An antibody Fv against a J domain-containing protein from Marinoscillum

The surface this antibody covers is mostly helical, with hydrophobic side chains lying among polar and charged ones. It belongs to a J domain-containing protein from Marinoscillum, and the sequence may represent just one domain. All structures and outcomes here come from computation, so real binding may differ.

The target: MNLRAYLIGKKIDPDRLKSNESDLYKSFNIIFSQMHPDSFTAQKLFLINKLRRKYRLEKEPEENAVKQVKKVKPKIVPRLK

The starting Fv: VH: EVQLVESGGGLVQPGGSLRLSCAASGFTYNNDTMHWVRQAPGKGLEWVGLIFLKKGNKIYDPKFQDRATISADNSKNTAYLQMNSLRAEDTAVYYCARVTQQGFQYWGQGTLVTVSS VL: DIQMTQSPSSLSASVGDRVTITCRASRDILSVVNWYQQKPGKAPKVLIYYGKKLAEGVPSRFSGSGSGTDYTLTISSLQPEDFATYYCLQNLGIPLTFGQGTKVEIK

Co-folded model of the target and the binder:
Amino acid sequence: MNLRAYLIGKKIDPDRLKSNESDLYKSFNIIFSQMHPDSFTAQKLFLINKLRRKYRLEKEPEENAVKQVKKVKPKIVPRLK
Amino acid sequence: EVQLVESGGGLVQPGGSLRLSCAASGFTYNNDTMHWVRQAPGKGLEWVGLIFLKKGNKIYDPKFQDRATISADNSKNTAYLQMNSLRAEDTAVYYCARVTQQGFQYWGQGTLVTVSS
Amino acid sequence: DIQMTQSPSSLSASVGDRVTITCRASRDILSVVNWYQQKPGKAPKVLIYYGKKLAEGVPSRFSGSGSGTDYTLTISSLQPEDFATYYCLQNLGIPLTFGQGTKVEIK
């Protein structure tokens, strides 16, 4: 799973994050490839939650991008934020 | 119980080299990082770099990139910091530390490196 | 690099005083700031993480606040064991950077 797919799965708009937080996005690319996604989430939980609120994914991208997260069912209520 | 113990510090002449060790015990070693942080006498804390323990990739503060090497031996639960071309300003206590969600939660007691002729 | 400017560099206070230490980041760090206490000859100990969250085992007289570039550590009623040096740390960007420290001394 790449960083873009991870962010979409967390309901974070990756294009808004990249353009508004370019240095953070570069840092995430370096770090995310080096660790398990669950470990990345656990260590950065409160930052990930803040980024979700600030750069909320308003609707899911095209079908091709979504199929990398197909195993992660949307059992979480997306509109709680 | 997680414990970190640094070793390998001592007196070194300018231009010399030294390898520091960070032995982890009480181990829950997996998809984590190990960091090196130093503190010159009477001065503040300075981050040196990190290693991703599983994959072995490293990130350094650019100030150290040309003369520091961080490595790990997972069979020994030990991380290393090799410093080359040492100068007087490298005199410091060197700590290893592990990051959790709460930041640098686990630290060793530090090992002193003194660079003096 | 993200610079962390900590103030004051030192202060004198009495037991029971309210102590405030500030850090200013050179850019918005999204509350990704930790605070550490260090006593002479000891490793640092985390007090506050993510701007305001109290680390495990840390007394409730310690608190963190702030947002954006400006962050504060407060000790509501200084105790004898609180005379130490305090550091802020940003962990948003690489390299990780500490403030220069604030030494809290007995008056």

Binder residues carry H: for the heavy chain or L: for the light chain, and unprefixed residues are the target's. Numbering is sequential along each chain. The starting design is our first running best.

H:V99, in CDR-H3, only grazes Q43. Does H:V99->F improve the modelled fit with the target? No, predicted binding is about the same. The phenylalanine's backbone hydrogen-bonds to Q43, but its ring finds no partner, so the extra bulk seems to add little. We keep the valine.

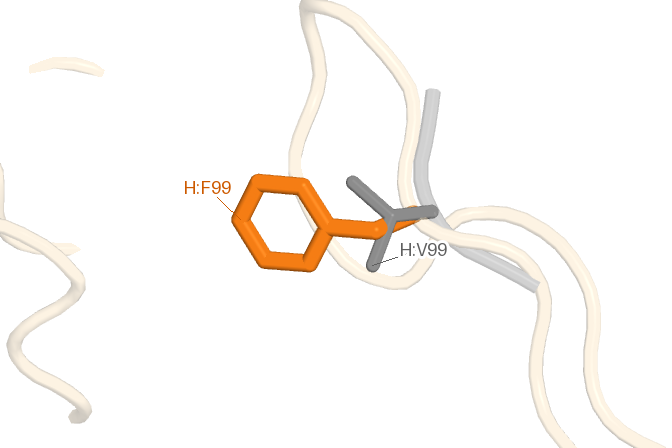
H:V99->F in close-up, with no target residue near enough to draw; throughout, old side chains are gray, new ones orange and target residues blue. In every panel, a dashed line is a polar contact in that particular model; only those that persist from model to model count as bonds in the text.

L:L92, in CDR-L3, rests against L24 and L47. How does L:L92->N alter the modelled interaction? It is greatly diminished, and the variant cannot be placed on the target with confidence. Asparagine is close to leucine in size, but a polar amide is probably a poor neighbour for two greasy side chains. The leucine stays.

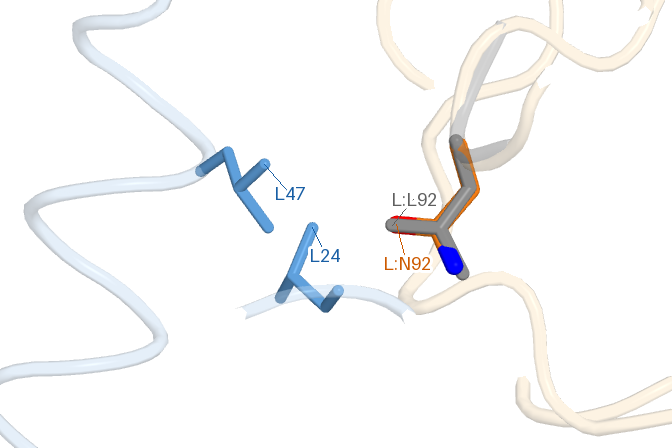
L:L92->N beside L24 and L47, with the variant overlaid on the earlier design's pose.

H:Q101, in CDR-H3, hydrogen-bonds to the backbone of A42 and lies against F46. How does H:Q101->R look for predicted binding? Promising: it improves, and this variant becomes the running best. The binder shifts, and arginine keeps both contacts while also packing against A42 and L45. Its longer chain likely covers more hydrophobic surface while its tip still donates the hydrogen bond.

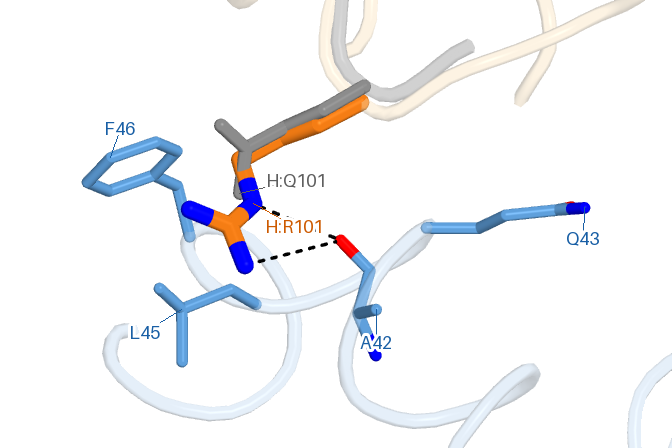
H:Q101->R with A42, Q43, L45 and F46.

L:R27, in CDR-L1, now forms salt bridges with E21 and D23. Would L:R27->S be expected to make the binder worse or better? Worse, so the arginine remains. The binder moves, and serine holds no lasting contact with the target. This acidic patch appears to reward a long, positively charged partner.

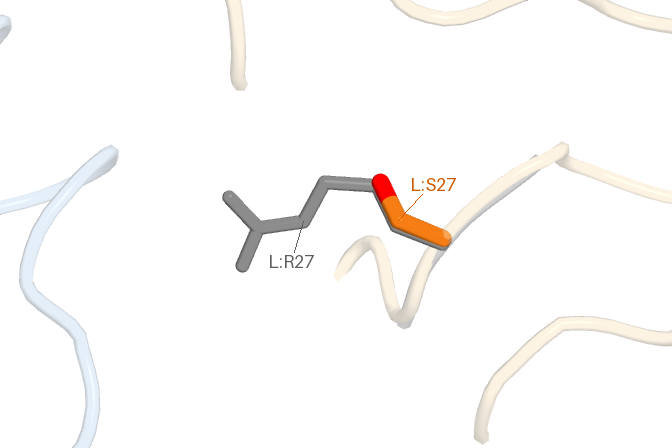
L:R27->S, with the old binder overlaid on the new pose and no target residue near enough to draw.

H:D32, in CDR-H1, hydrogen-bonds to Q43. Is H:D32->E predicted to improve complementarity? No, the result is essentially unchanged, and we keep the aspartate. Glutamate has the same charge on a longer arm but makes no steady contact, which suggests that the lost hydrogen bond contributes little.

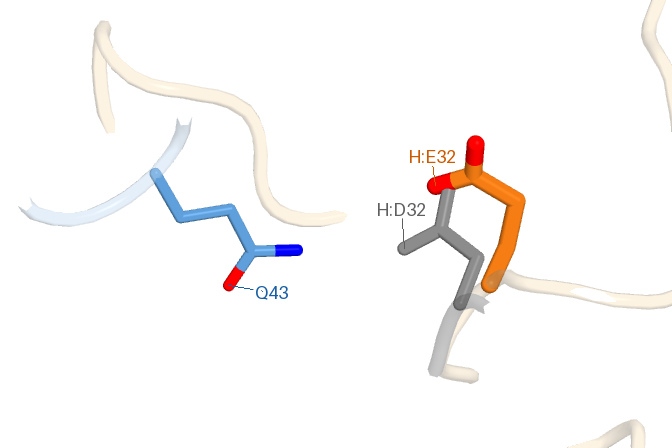
H:D32->E next to Q43.

L:K53, in CDR-L2, leans on F46. What does L:K53->W do to the computed interaction? It weakens it, and the lysine stays. Tryptophan also packs against F46, so the contacts do not explain the loss. An aromatic target residue is no guarantee that another ring will help.

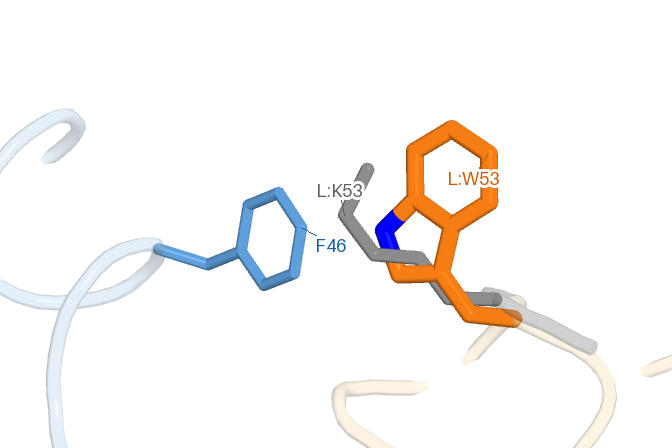
L:K53->W next to F46.

Nearby, L:Y50 lies against both F46 and L47. What is the outlook for L:Y50->L? Very poor: predicted binding deteriorates sharply, so the tyrosine is retained. Leucine touches F46 alone. L:L30 gives up L47 and K50 while picking up E21, and L:L92 also loses L47. The broad tyrosine ring probably helps seat the neighbouring light-chain loops on this hydrophobic patch.

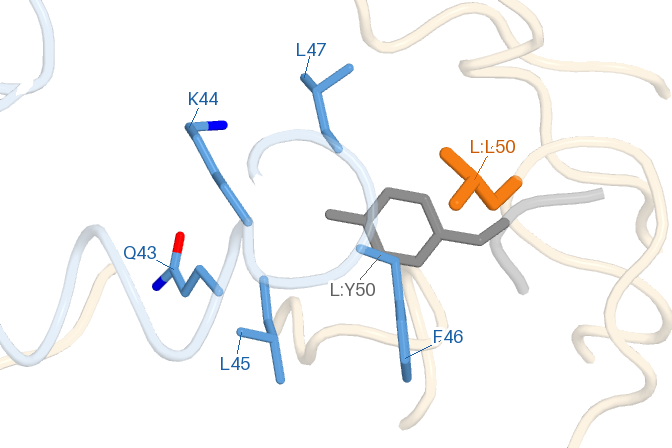
L:Y50->L with Q43, K44, L45, F46 and L47.

L:I94, in CDR-L3, touches I31. Would L:I94->L make for a better or a worse binder in the prediction? Neither, and the running best stands. Leucine touches I31 too, so this contact seems to accept either shape of hydrophobic side chain.

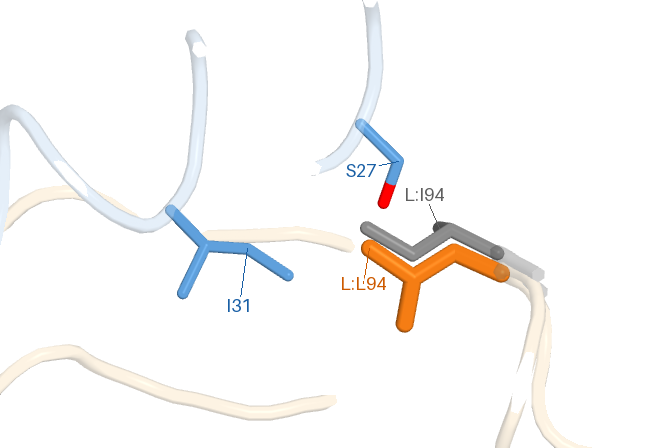
L:I94->L with S27 and I31.

H:N31, in CDR-H1, packs against the target's H36, and its backbone hydrogen-bonds to S39. Does H:N31->D give a better computed fit? No, it is about level, and the asparagine stays. Aspartate packs against both residues and hydrogen-bonds to S39 and the backbone of H36. Elsewhere, L:D28 gains a salt bridge with K54, while H:D32 loses its bond to Q43. These exposed polar contacts may simply trade against one another.

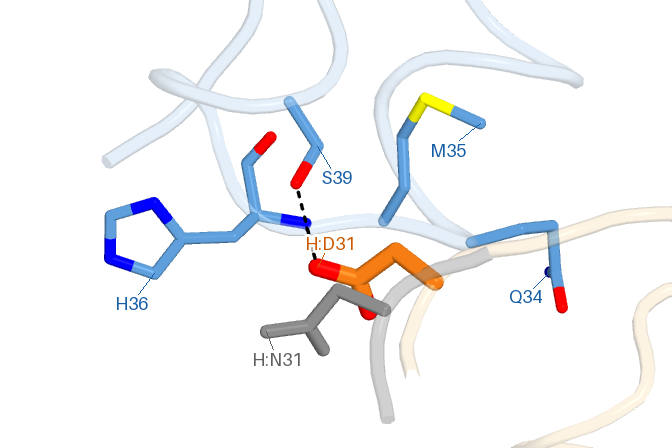
H:N31->D with Q34, M35, H36 and S39.

H:K55, in CDR-H2, hydrogen-bonds to the backbone of S33 and lies along Q34. How is H:K55->L expected to affect the interaction? It diminishes it, so we keep the lysine. Leucine preserves the packing on Q34 but has no donor in its side chain. The missing bond to S33, near the end of a target helix, is the likely cost.

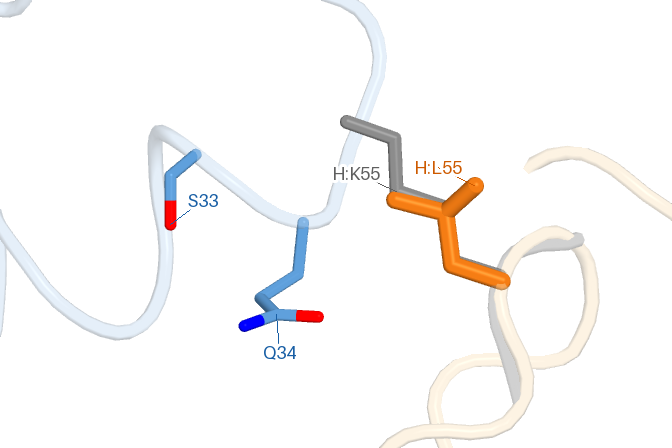
H:K55->L with S33 and Q34.

In the same loop, H:F52 sits against I31 and Q34. How does H:F52->I look? Very poor; predicted binding falls steeply, and no reliable arrangement of the complex emerges. Isoleucine is hydrophobic too, but it is shorter and branches close to the backbone, so it probably cannot stand in for the flat ring. The phenylalanine remains.

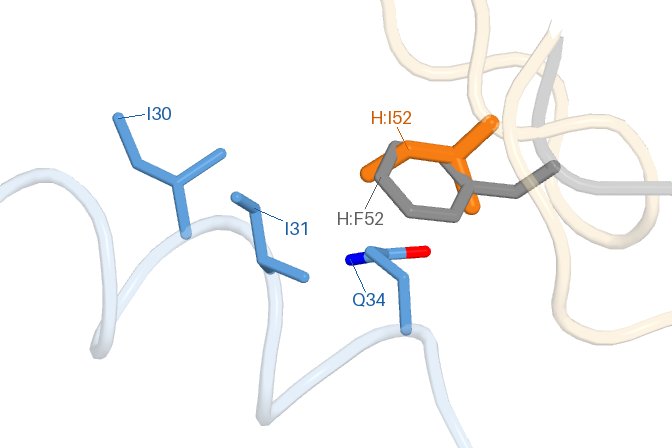
H:F52->I with I30, I31 and Q34.

H:N57, also in CDR-H2, touches Q34 and hydrogen-bonds to it. Hypothetically, would H:N57->G make modelled binding worse or better? Better, and this variant is the new running best, carrying H:R101 with it. The bond to Q34 now comes from the binder's backbone, and H:I59 gains a contact with I30. Losing the asparagine side chain may let the loop settle more favorably around Q34.

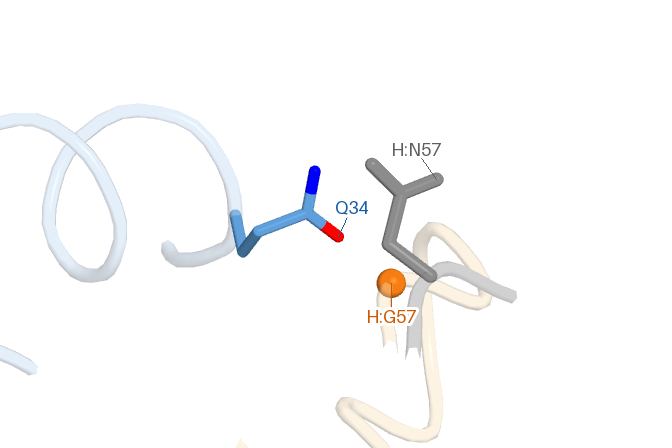
H:N57->G next to Q34.

L:Y49, a framework residue, packs against F46. Does L:Y49->V improve the predicted interface? No, it becomes much worse, and the tyrosine stays. Valine makes no stable contact, the binder shifts, and H:R101 loses L45, F46 and its bond to the backbone of A42. The tyrosine seems to brace F46 in a way that the heavy chain also relies on.

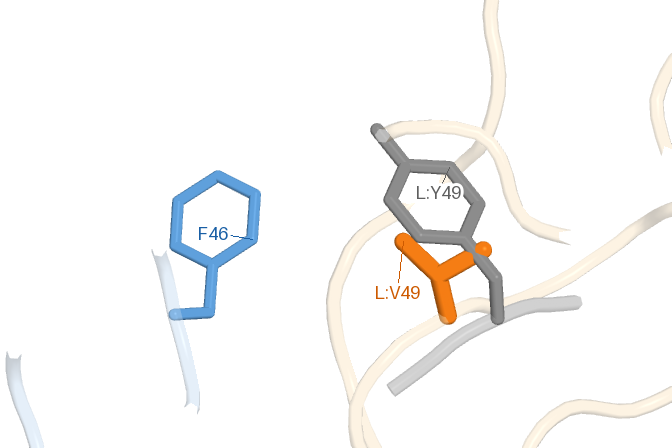
L:Y49->V next to F46.

Return to H:F52, still against I31 and Q34. How does H:F52->L alter the computed interaction? It is diminished, so phenylalanine is kept. Leucine touches Q34 and M35 but leaves I31, which H:I59 picks up, and L:Y50 loses L47. With both aliphatic replacements falling short, the ring's size and shape appear to matter beyond hydrophobicity alone.

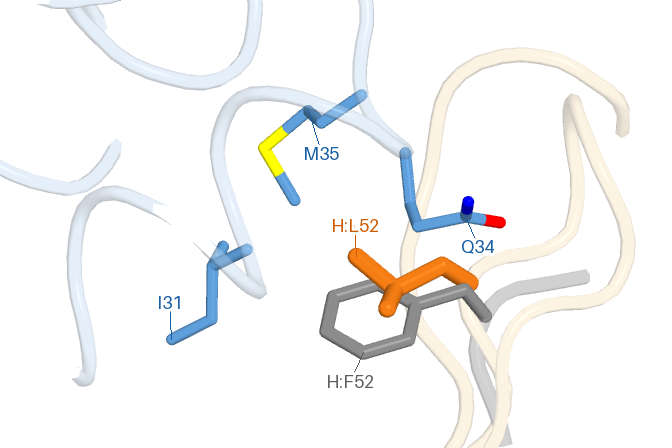
H:F52->L with I31, Q34 and M35.

H:G57 hydrogen-bonds to Q34 through its backbone. How does H:G57->L look for expected binding? Unremarkable, with little change, and we keep the glycine. Leucine retains the backbone bond and packs against Q34, while H:I59 loses I30. Smallness therefore seems not to be essential here; the backbone bond that glycine and leucine share may be what counts.

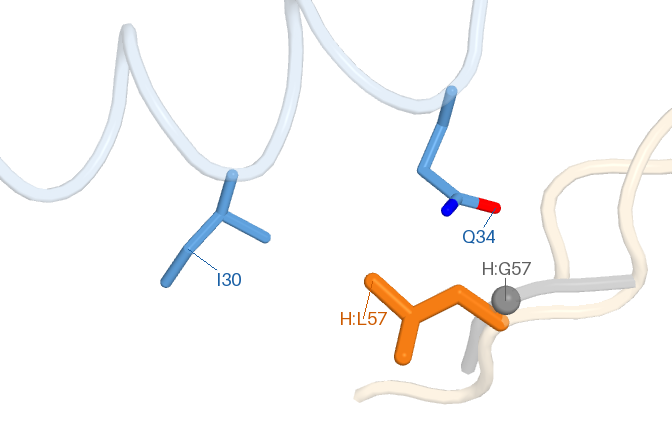
H:G57->L with I30 and Q34.

The best design overall carries H:Q101->R and H:N57->G. It is predicted to bind far better than the start, with a confidently modelled interface.

Its sequence: VH: EVQLVESGGGLVQPGGSLRLSCAASGFTYNNDTMHWVRQAPGKGLEWVGLIFLKKGGKIYDPKFQDRATISADNSKNTAYLQMNSLRAEDTAVYYCARVTRQGFQYWGQGTLVTVSS VL: DIQMTQSPSSLSASVGDRVTITCRASRDILSVVNWYQQKPGKAPKVLIYYGKKLAEGVPSRFSGSGSGTDYTLTISSLQPEDFATYYCLQNLGIPLTFGQGTKVEIK

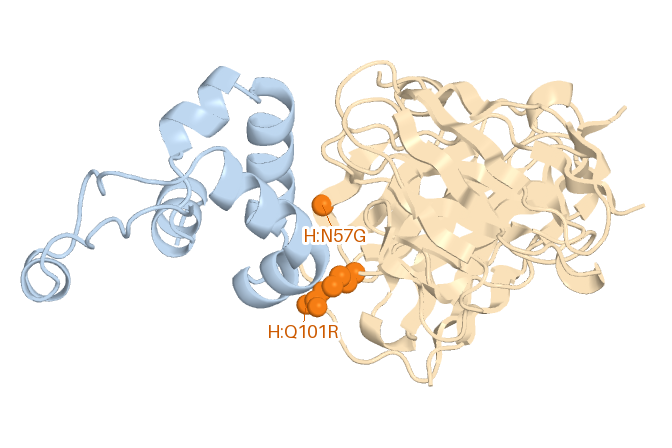
The whole final complex, with the target pale blue, the binder pale orange and the side chains that differ from the start as orange spheres.

So what does this target want? The predictions favor firm coverage of the hydrophobic patch around F46 and L47, with tyrosines at L:49 and L:50, leucine at L:92 bridging to L24, and arginine at H:101 reaching A42, L45 and F46. Around I31 and Q34, they favor phenylalanine at H:52, a donor such as lysine at H:55 for the backbone of S33, and a backbone hydrogen bond from H:57, where glycine and leucine both serve. At the acidic edge near E21, they favor a long positive side chain at L:27.

The changes tried at H:31, H:32, H:99 and L:94 make little predicted difference. The ones to avoid, by these predictions, are swapping the key aromatic rings for aliphatic side chains, putting a polar amide at L:92, stripping the basic side chain from L:27 or H:55, and crowding F46 with tryptophan at L:53.